Target, the hybrid sensory histidine kinase BarA: MSVMLVEDNPEDVFFTKRVLKQSGIEQITVVGDGQAALVTLEEMAADGRLPNLVLLDINLPVMGGIALLKRLKKNPRLSGIPVVMLTGSNVDCDIQTSYDLGASSYLVKPISKEALQLVLASVFP

Starting minibinder: QRRLIRRIIRTAIEQIKNMLFFYIREQKREKGNKEKKRKLAEQTIELIREIIEDAIEEIREVLSQ

Predicted complex (target, then binder):
């Protein structure tokens, strides 16, 4: 299983990668900005190497996480990739907005192995 | 020592809280599929039990030092 992590905060990148690896996910592509994520995903699509999942921080600088989600879901080459939002709170109003825009699920930072397990079971039944 | 135990407990409570909120939201989103709802409930309970067991083990390790 391959995952793209779109996250600009180095502490959050470090912690999230650790949980992913603890869960047996070793193929991790980290991108710190929304435009770079789009470029990288389009290159991966051209090479037939799309990730199985995108973890997308709602609070990205410049291009916010909701804006990136919209762009991913409007692009027919990328819209099939499940997107799980990363949020700072389980009561964030953007959670519902994310679902309305086609997000598959969400996780609250700092993520746990158990929460990741539950979300992956929901997204990949 | 007391601070470490308090942090272990607080972390476990926060993890359980986040899982319960996720469960409630997913139950509302699952329309008409009783098997999927039951499976989600069972998975959520099992993972909460694991969180509690792990927290207890961490506390036992602290107390054994």
């Amino acid at each position: 299983m391959s995952v793209m992590l779109v996250e600009d905060n180095p502490e959050d990148v470090f912690f999230t990668k650790r949980v992913l690896k603890q869960s047996g996910i070793e193929q991790i592509t980290v991108v710190g900005d929304g435009q770079a994520a789009l470029v990288t995903l389009e290159e991966m699509a051209a090479d037939g190497r799309l990730p199985n999942l995108v973890l997308l921080d709602i609070n990205l600088p410049v291009m916010g996480g909701i804006a990136l989600l919209k762009r991913l879901k409007k692009n027919p080459r990328l819209s099939g990739i499940p997107v799980v939002m990363l949020t700072g709170s389980n009561v964030d109003c953007d959670i519902q907005t994310s679902y309305d825009l086609g997000a598959s699920s969400y996780l609250v930072k700092p993520i746990s192995k158990e929460a990741l397990q539950l979300v992956l079971a929901s997204v990949f039944p | 020592q007391r601070r470490l135990i308090r942090r272990i407990i607080r972390t476990a409570i926060e993890q359980i809280k986040n899982m319960l909120f996720f469960y409630i939201r997913e139950q509302k989103r699952e329309k008409g599929n009783k098997e999927k709802k039951r499976k989600l409930a069972e998975q959520t309970i099992e993972l909460i039990r694991e969180i509690i067991e792990d927290a207890i083990e961490e506390i036992r390790e602290v107390l054994s030092q």

Below, residues numbered 90 and above belong to the target, and lower numbers to the binder. The site spans a target helix (Lys113 to Ser122), strand residues Ser105, Tyr106 and Val108, and a flank around Asn90 and Tyr99. The binder meets it with helix 1 (positions 15 to 29) and helix 2 (positions 40 to 54).

All structures and binding outcomes here are computed predictions, not measurements. Each candidate makes replacements in the incumbent, the best design so far.

## Candidate 1

Do F22L and E26Y improve the fit to the target?

Result: Yes, predicted binding improves greatly, and both are carried forward. Leu22 keeps Phe22's contacts with Tyr106 and Val119 but leaves Leu118. Glu26 hydrogen-bonds to Tyr99, whereas Tyr26 bonds to Ser105 and lies against Leu118 and Ser122. The smaller leucine may make room for the new ring.

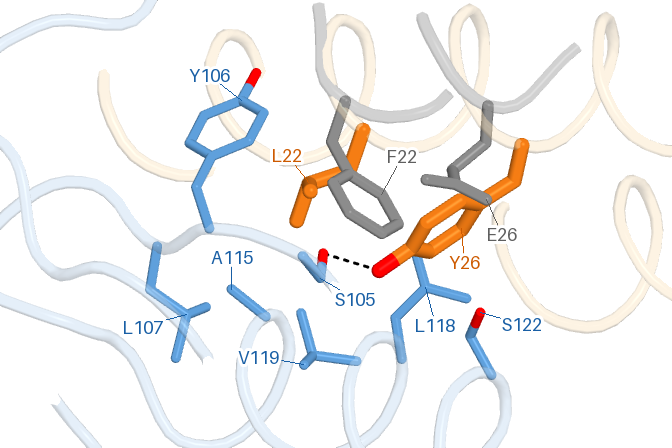
F22L and E26Y near Ser105, Tyr106 and Leu118, with old side chains gray, new ones orange and target residues blue. Dashes in these pictures mark polar contacts in a single prediction; the discussion ignores those that don't recur across predictions.

## Candidate 2

Is the F21A, R25H variant predicted to bind better or worse than the incumbent?

Result: Much worse, with no reliable placement on the target. In the incumbent, Phe21 rests on Asn90, while Arg25 hydrogen-bonds to Gln96 and touches Tyr99 and Tyr106. Shorter side chains may not reach this flank.

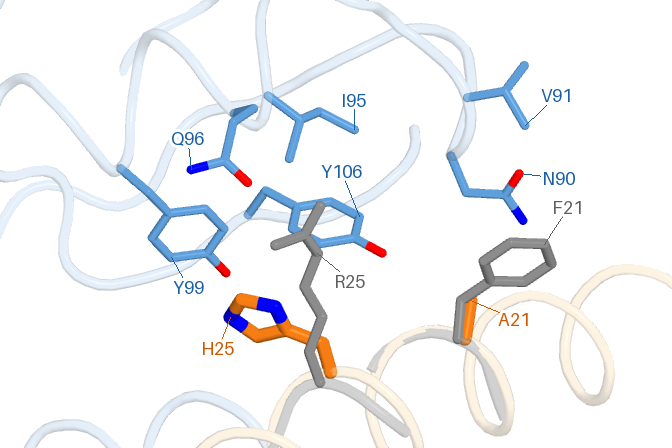
F21A and R25H near Asn90, Gln96 and Tyr99.

## Candidate 3

What is the predicted effect of L22Y with I51Q?

Result: Decline, a large one. Tyr22 adds hydrogen bonds to Ser105 and Ser122, but Tyr26 loses its Ser105 bond and Arg25 loses Gln96, suggesting that the ring unsettles its neighbours. Polar Gln51 touches Glu114, as isoleucine does.

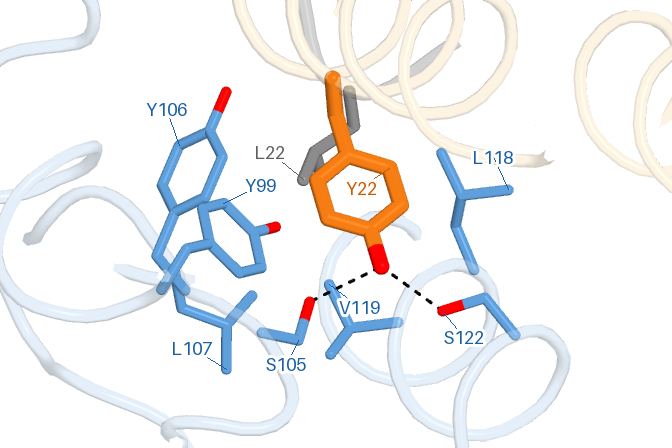
L22Y near Ser105, Tyr106 and Ser122.

## Candidate 4

Do N18M and T44I make a better interface?

Result: No, predicted binding worsens sharply, and the complex is uncertain. Methionine cannot reproduce Asn18's hydrogen bond to Asn90, a plausible cost. Thr44, on helix 2, only grazes Leu118 in the incumbent.

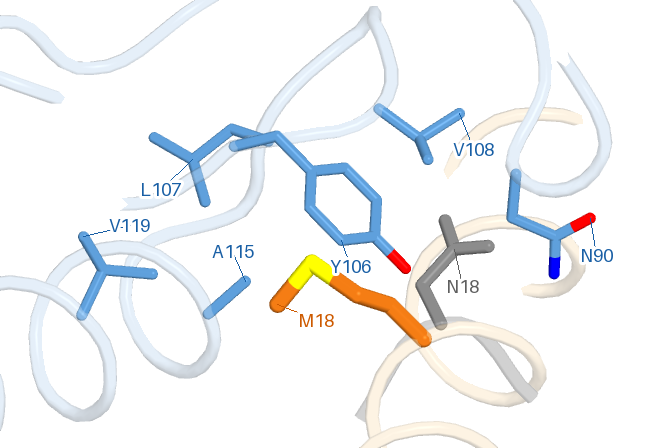
N18M near Asn90 and Val108.

## Candidate 5

Should R29I with Q43M bind better or worse than the incumbent?

Result: Neither; predicted binding is about the same, so the incumbent stays. Ile29 trades arginine's hydrogen bond to Ser122 for contact with Tyr99, and position 43 shifts from Leu118 to Gln117 and Ala121. Gains and losses may balance.

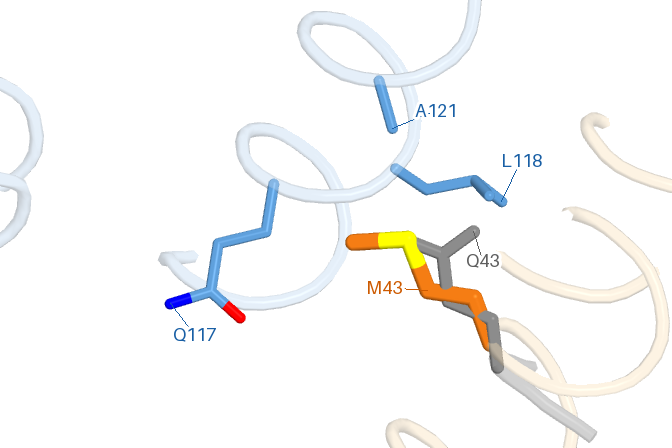
Q43M beside Gln117, Leu118 and Ala121.

## Candidate 6

What verdict describes binding after F21N and L47K?

Result: Decline, predicted to be steep, with no dependable binding mode. Asparagine removes the ring beside Asn90. Lysine puts a charge where Leu47 nestles against Glu114, Gln117 and Leu118, which may disrupt nonpolar packing despite the nearby acid.

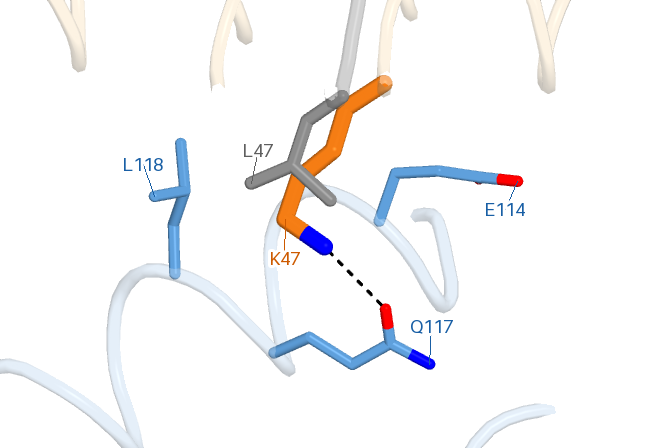
L47K beside Glu114, Gln117 and Leu118.

## Candidate 7

Do Q15D and F21G improve complementarity?

Result: No, computed binding falls greatly, and no convincing complex emerges. Aspartate shortens and charges the side chain that meets Ser112. Glycine removes Phe21's ring and may also loosen helix 1.

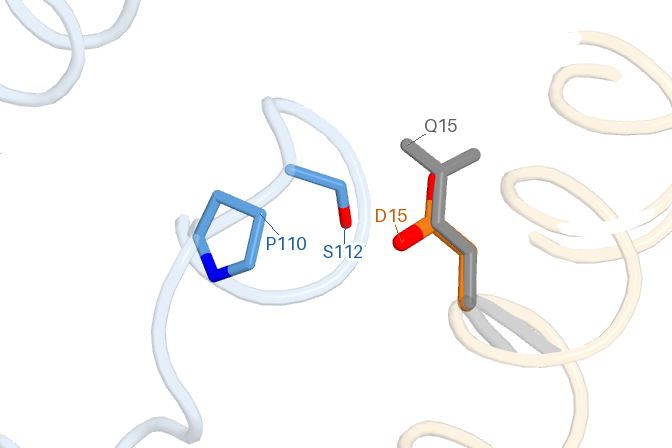
Q15D, overlaid on the incumbent's pose, near Pro110 and Ser112.

## Candidate 8

Does the E50L, D54A variant bind better or worse than the incumbent?

Result: Far worse in the prediction, with its position unresolved. Both original acids sit near the like-charged Glu114, so removing them looks attractive. However, Asp54 also forms a salt bridge with Lys113, whose loss may outweigh any relief.

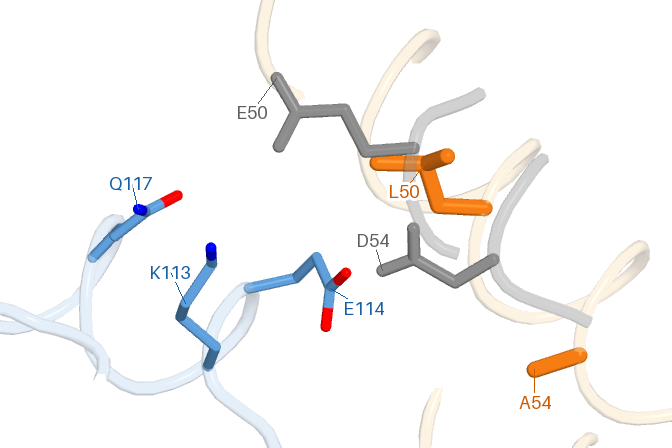
E50L and D54A near Lys113 and Glu114.

## Candidate 9

What do R29Y and L47V do to predicted binding?

Result: Decline, again large, with no trustworthy pose. Tyrosine displaces the arginine that bonds to Ser122. Valine remains nonpolar but may be too short to span Glu114, Gln117 and Leu118 as Leu47 does.

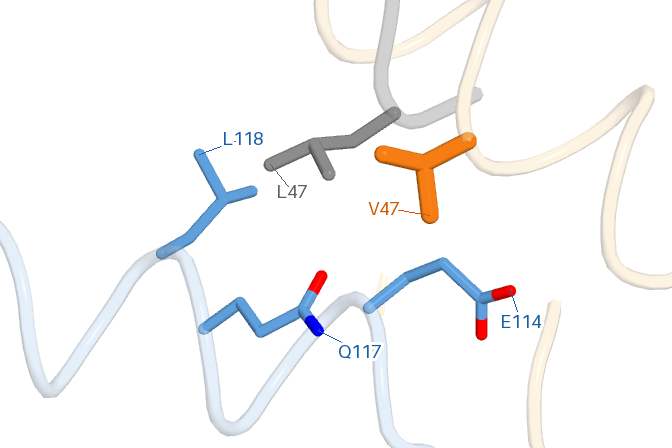
L47V beside Glu114, Gln117 and Leu118.

## Candidate 10

Do M19L and I51V improve the fit?

Result: Yes, predicted binding improves greatly, and this becomes the incumbent. Leu19 keeps methionine's contacts with Glu114, Ala115 and Leu118, Val51 stays on Glu114, and Tyr26 gains Val119. Such similar contacts hardly explain the gain, though compact side chains may seat the helices more snugly.

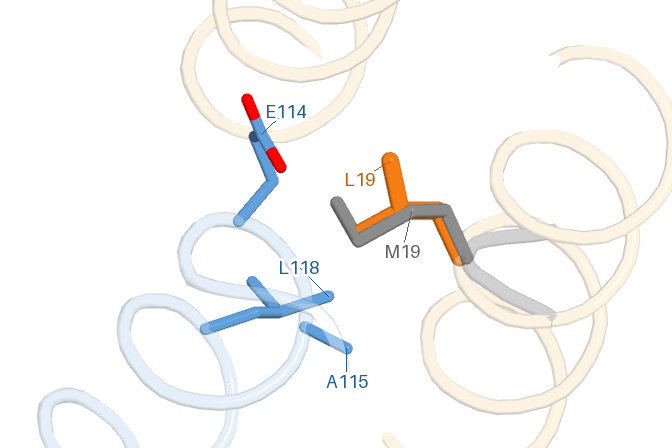
M19L against Glu114, Ala115 and Leu118.

## Candidate 11

Is L19Y with R29K expected to bind better or worse than the incumbent?

Result: Much worse, and the binder cannot be placed reliably. Tyrosine may be too bulky for Leu19's seat against Ala115 and Leu118. Lysine keeps Arg29's charge but may miss Ser122.

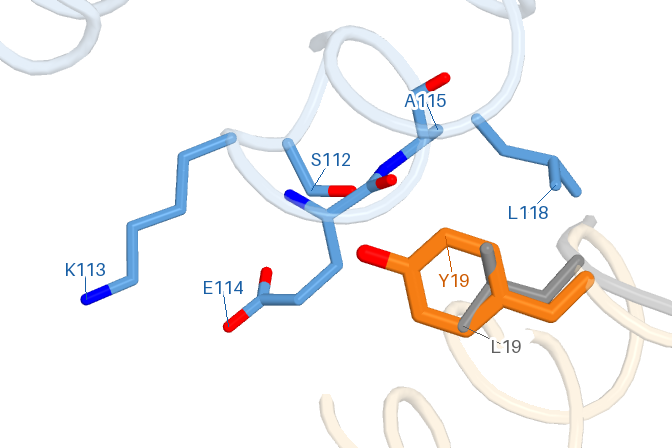
L19Y, overlaid on the incumbent's pose, near Glu114, Ala115 and Leu118.

## Candidate 12

What word sums up F21A and R25H in the new incumbent?

Result: Decline, predicted to be large. Ala21 still touches Asn90 but loses the ring's contact with Val91. His25 hydrogen-bonds to Tyr99 in place of arginine's bond to Gln96. Thinner coverage of this flank may be the cost.

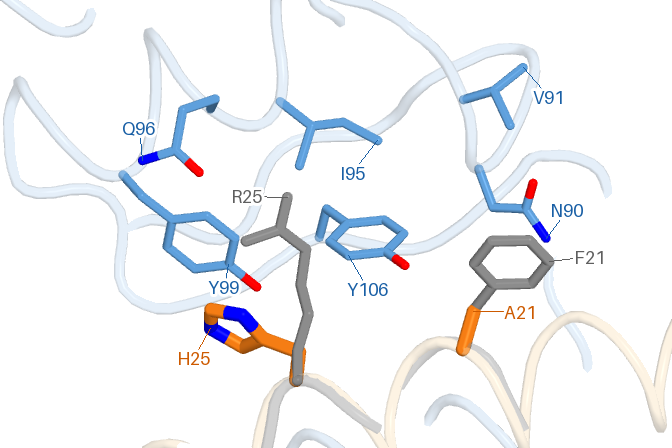
F21A and R25H near Asn90, Val91, Gln96 and Tyr99.

## Candidate 13

Do L22A and V51Y improve the interface?

Result: No, predicted binding worsens greatly, leaving the arrangement in doubt. Alanine probably leaves a gap where Leu22 meets Tyr106, Leu118 and Val119, while tyrosine may crowd Glu114 where valine fits.

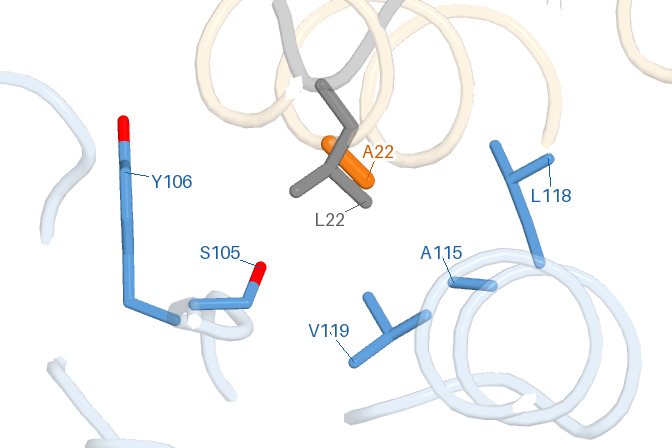
L22A near Tyr106, Leu118 and Val119.

## Candidate 14

Does L22M with R25M bind better or worse than the incumbent?

Result: Far worse by prediction, with no settled pose. Met22 remains hydrophobic, but its flexible, unbranched chain may fill leucine's place poorly. Met25 lacks the polar tip that bonds to Gln96.

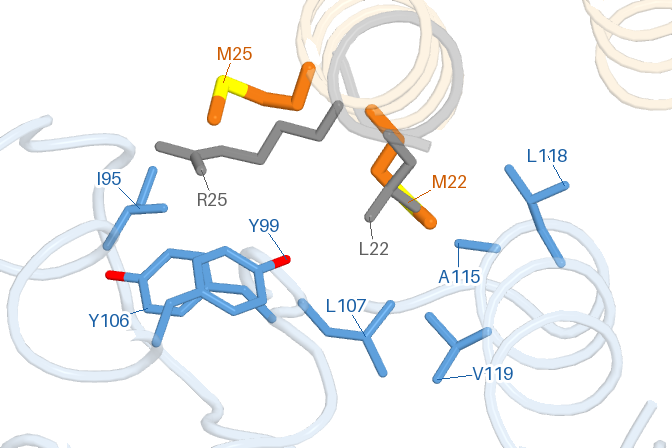
L22M and R25M near Tyr99, Tyr106 and Leu118.

## Candidate 15

What is the computed effect of T44E with L47V?

Result: Decline, a severe one, without a credible complex. Glu44 brings charge near the hydrophobic Leu118, and Val47 shortens a side chain with three target neighbours. Both L47V candidates fare poorly, which casts suspicion on valine without isolating it.

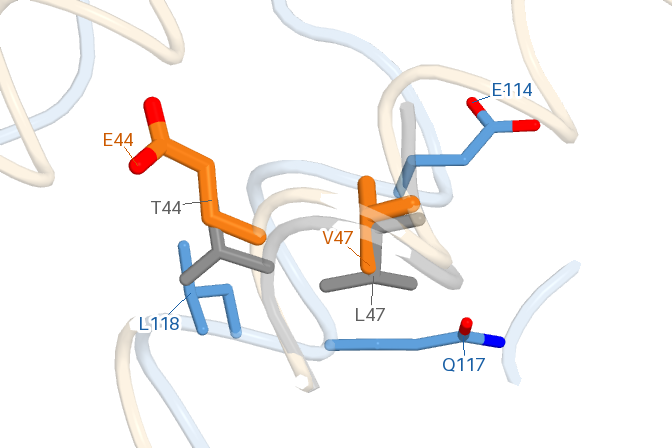
T44E and L47V near Glu114, Gln117 and Leu118.

## Candidate 16

Do L19I and Y26F improve complementarity?

Result: No, predicted binding drops sharply, and the placement is uncertain. Isoleucine branches closer to the backbone than leucine and may sit awkwardly against Ala115 and Leu118. Phenylalanine lacks the hydroxyl with which Tyr26 bonds to Ser105.

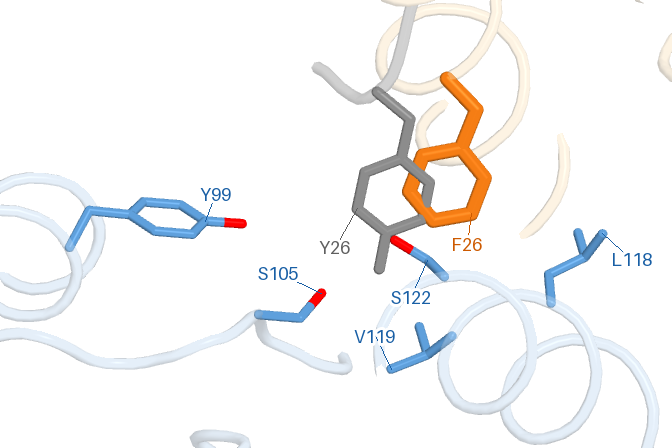
Y26F near Ser105, Leu118 and Ser122.

## Candidate 17

Should L40N with D54S bind better or worse than the incumbent?

Result: Worse; predicted binding drops. Leu40 only brushes Leu118, and Asn40 has no lasting contact. Ser54 gives up the Lys113 salt bridge and just skims Glu114, while Tyr26 loses Val119. The missing charge pair may contribute.

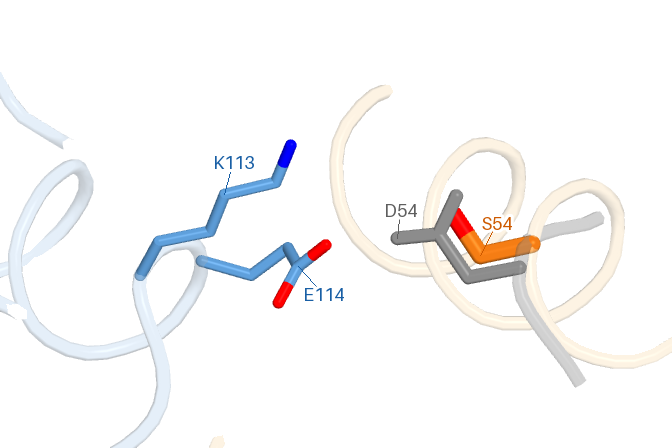
D54S near Lys113 and Glu114.

## Candidate 18

What change in predicted binding follows R25Q and Y26M?

Result: None, or nearly so, and the incumbent stays. Gln25 leaves Gln96 and Tyr99 for Tyr106. Met26 loses Ser105 but still covers Leu118, Val119 and Ser122. Neither original hydrogen bond therefore appears essential, so the missing hydroxyl alone may not explain candidate 16.

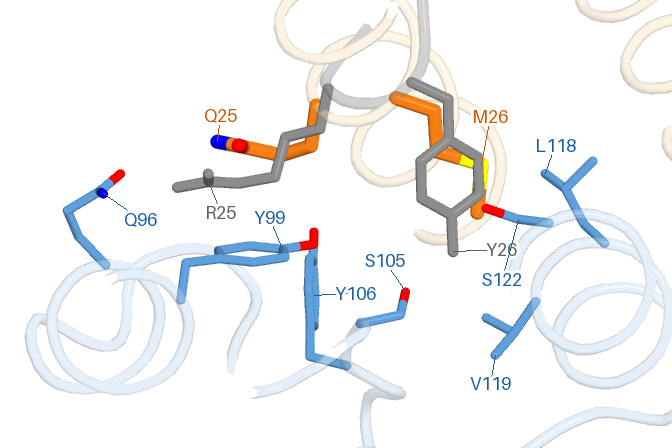
R25Q and Y26M near Gln96, Tyr106, Leu118 and Ser122.

## What this target wants

The best design is candidate 10, which carries M19L, F22L, E26Y and I51V and is predicted to bind far better than the start.

Final sequence: QRRLIRRIIRTAIEQIKNLLFLYIRYQKREKGNKEKKRKLAEQTIELIREVIEDAIEEIREVLSQ

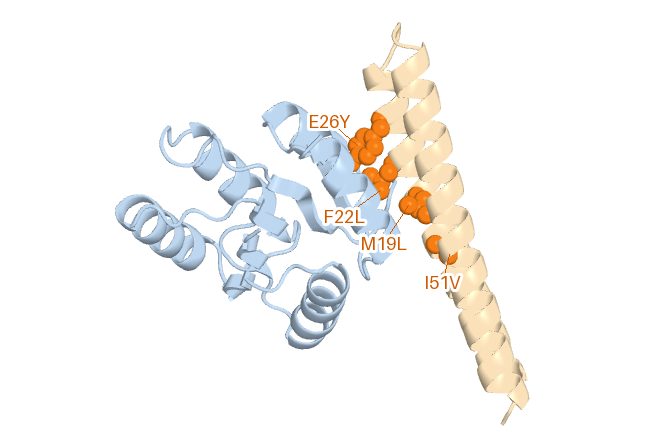
The final complex, with the target pale blue, the binder pale orange and side chains that differ from the start as orange spheres.

Because replacements come in pairs, preferences at single positions are inferences. The predictions favor a close-fitting hydrophobic core around the target's Leu118: leucines at binder positions 19, 22 and 47, with a compact valine at 51. Position 26 suits a side chain that covers Leu118, Val119 and Ser122, either tyrosine or, alongside Gln25, methionine.

Around that core, they favor Asn18 bonding to Asn90, Phe21 covering Asn90 and Val91, a long polar residue at 25, and Asp54 paired with Lys113. Positions 29 and 43 tolerate isoleucine and methionine together.

The predictions argue against shrinking Phe21 or Leu47, placing tyrosine at 19, 22 or 51, and removing the acid at 54. Even mild swaps in the core appear in steep predicted declines, so shape seems to matter as much as hydrophobicity.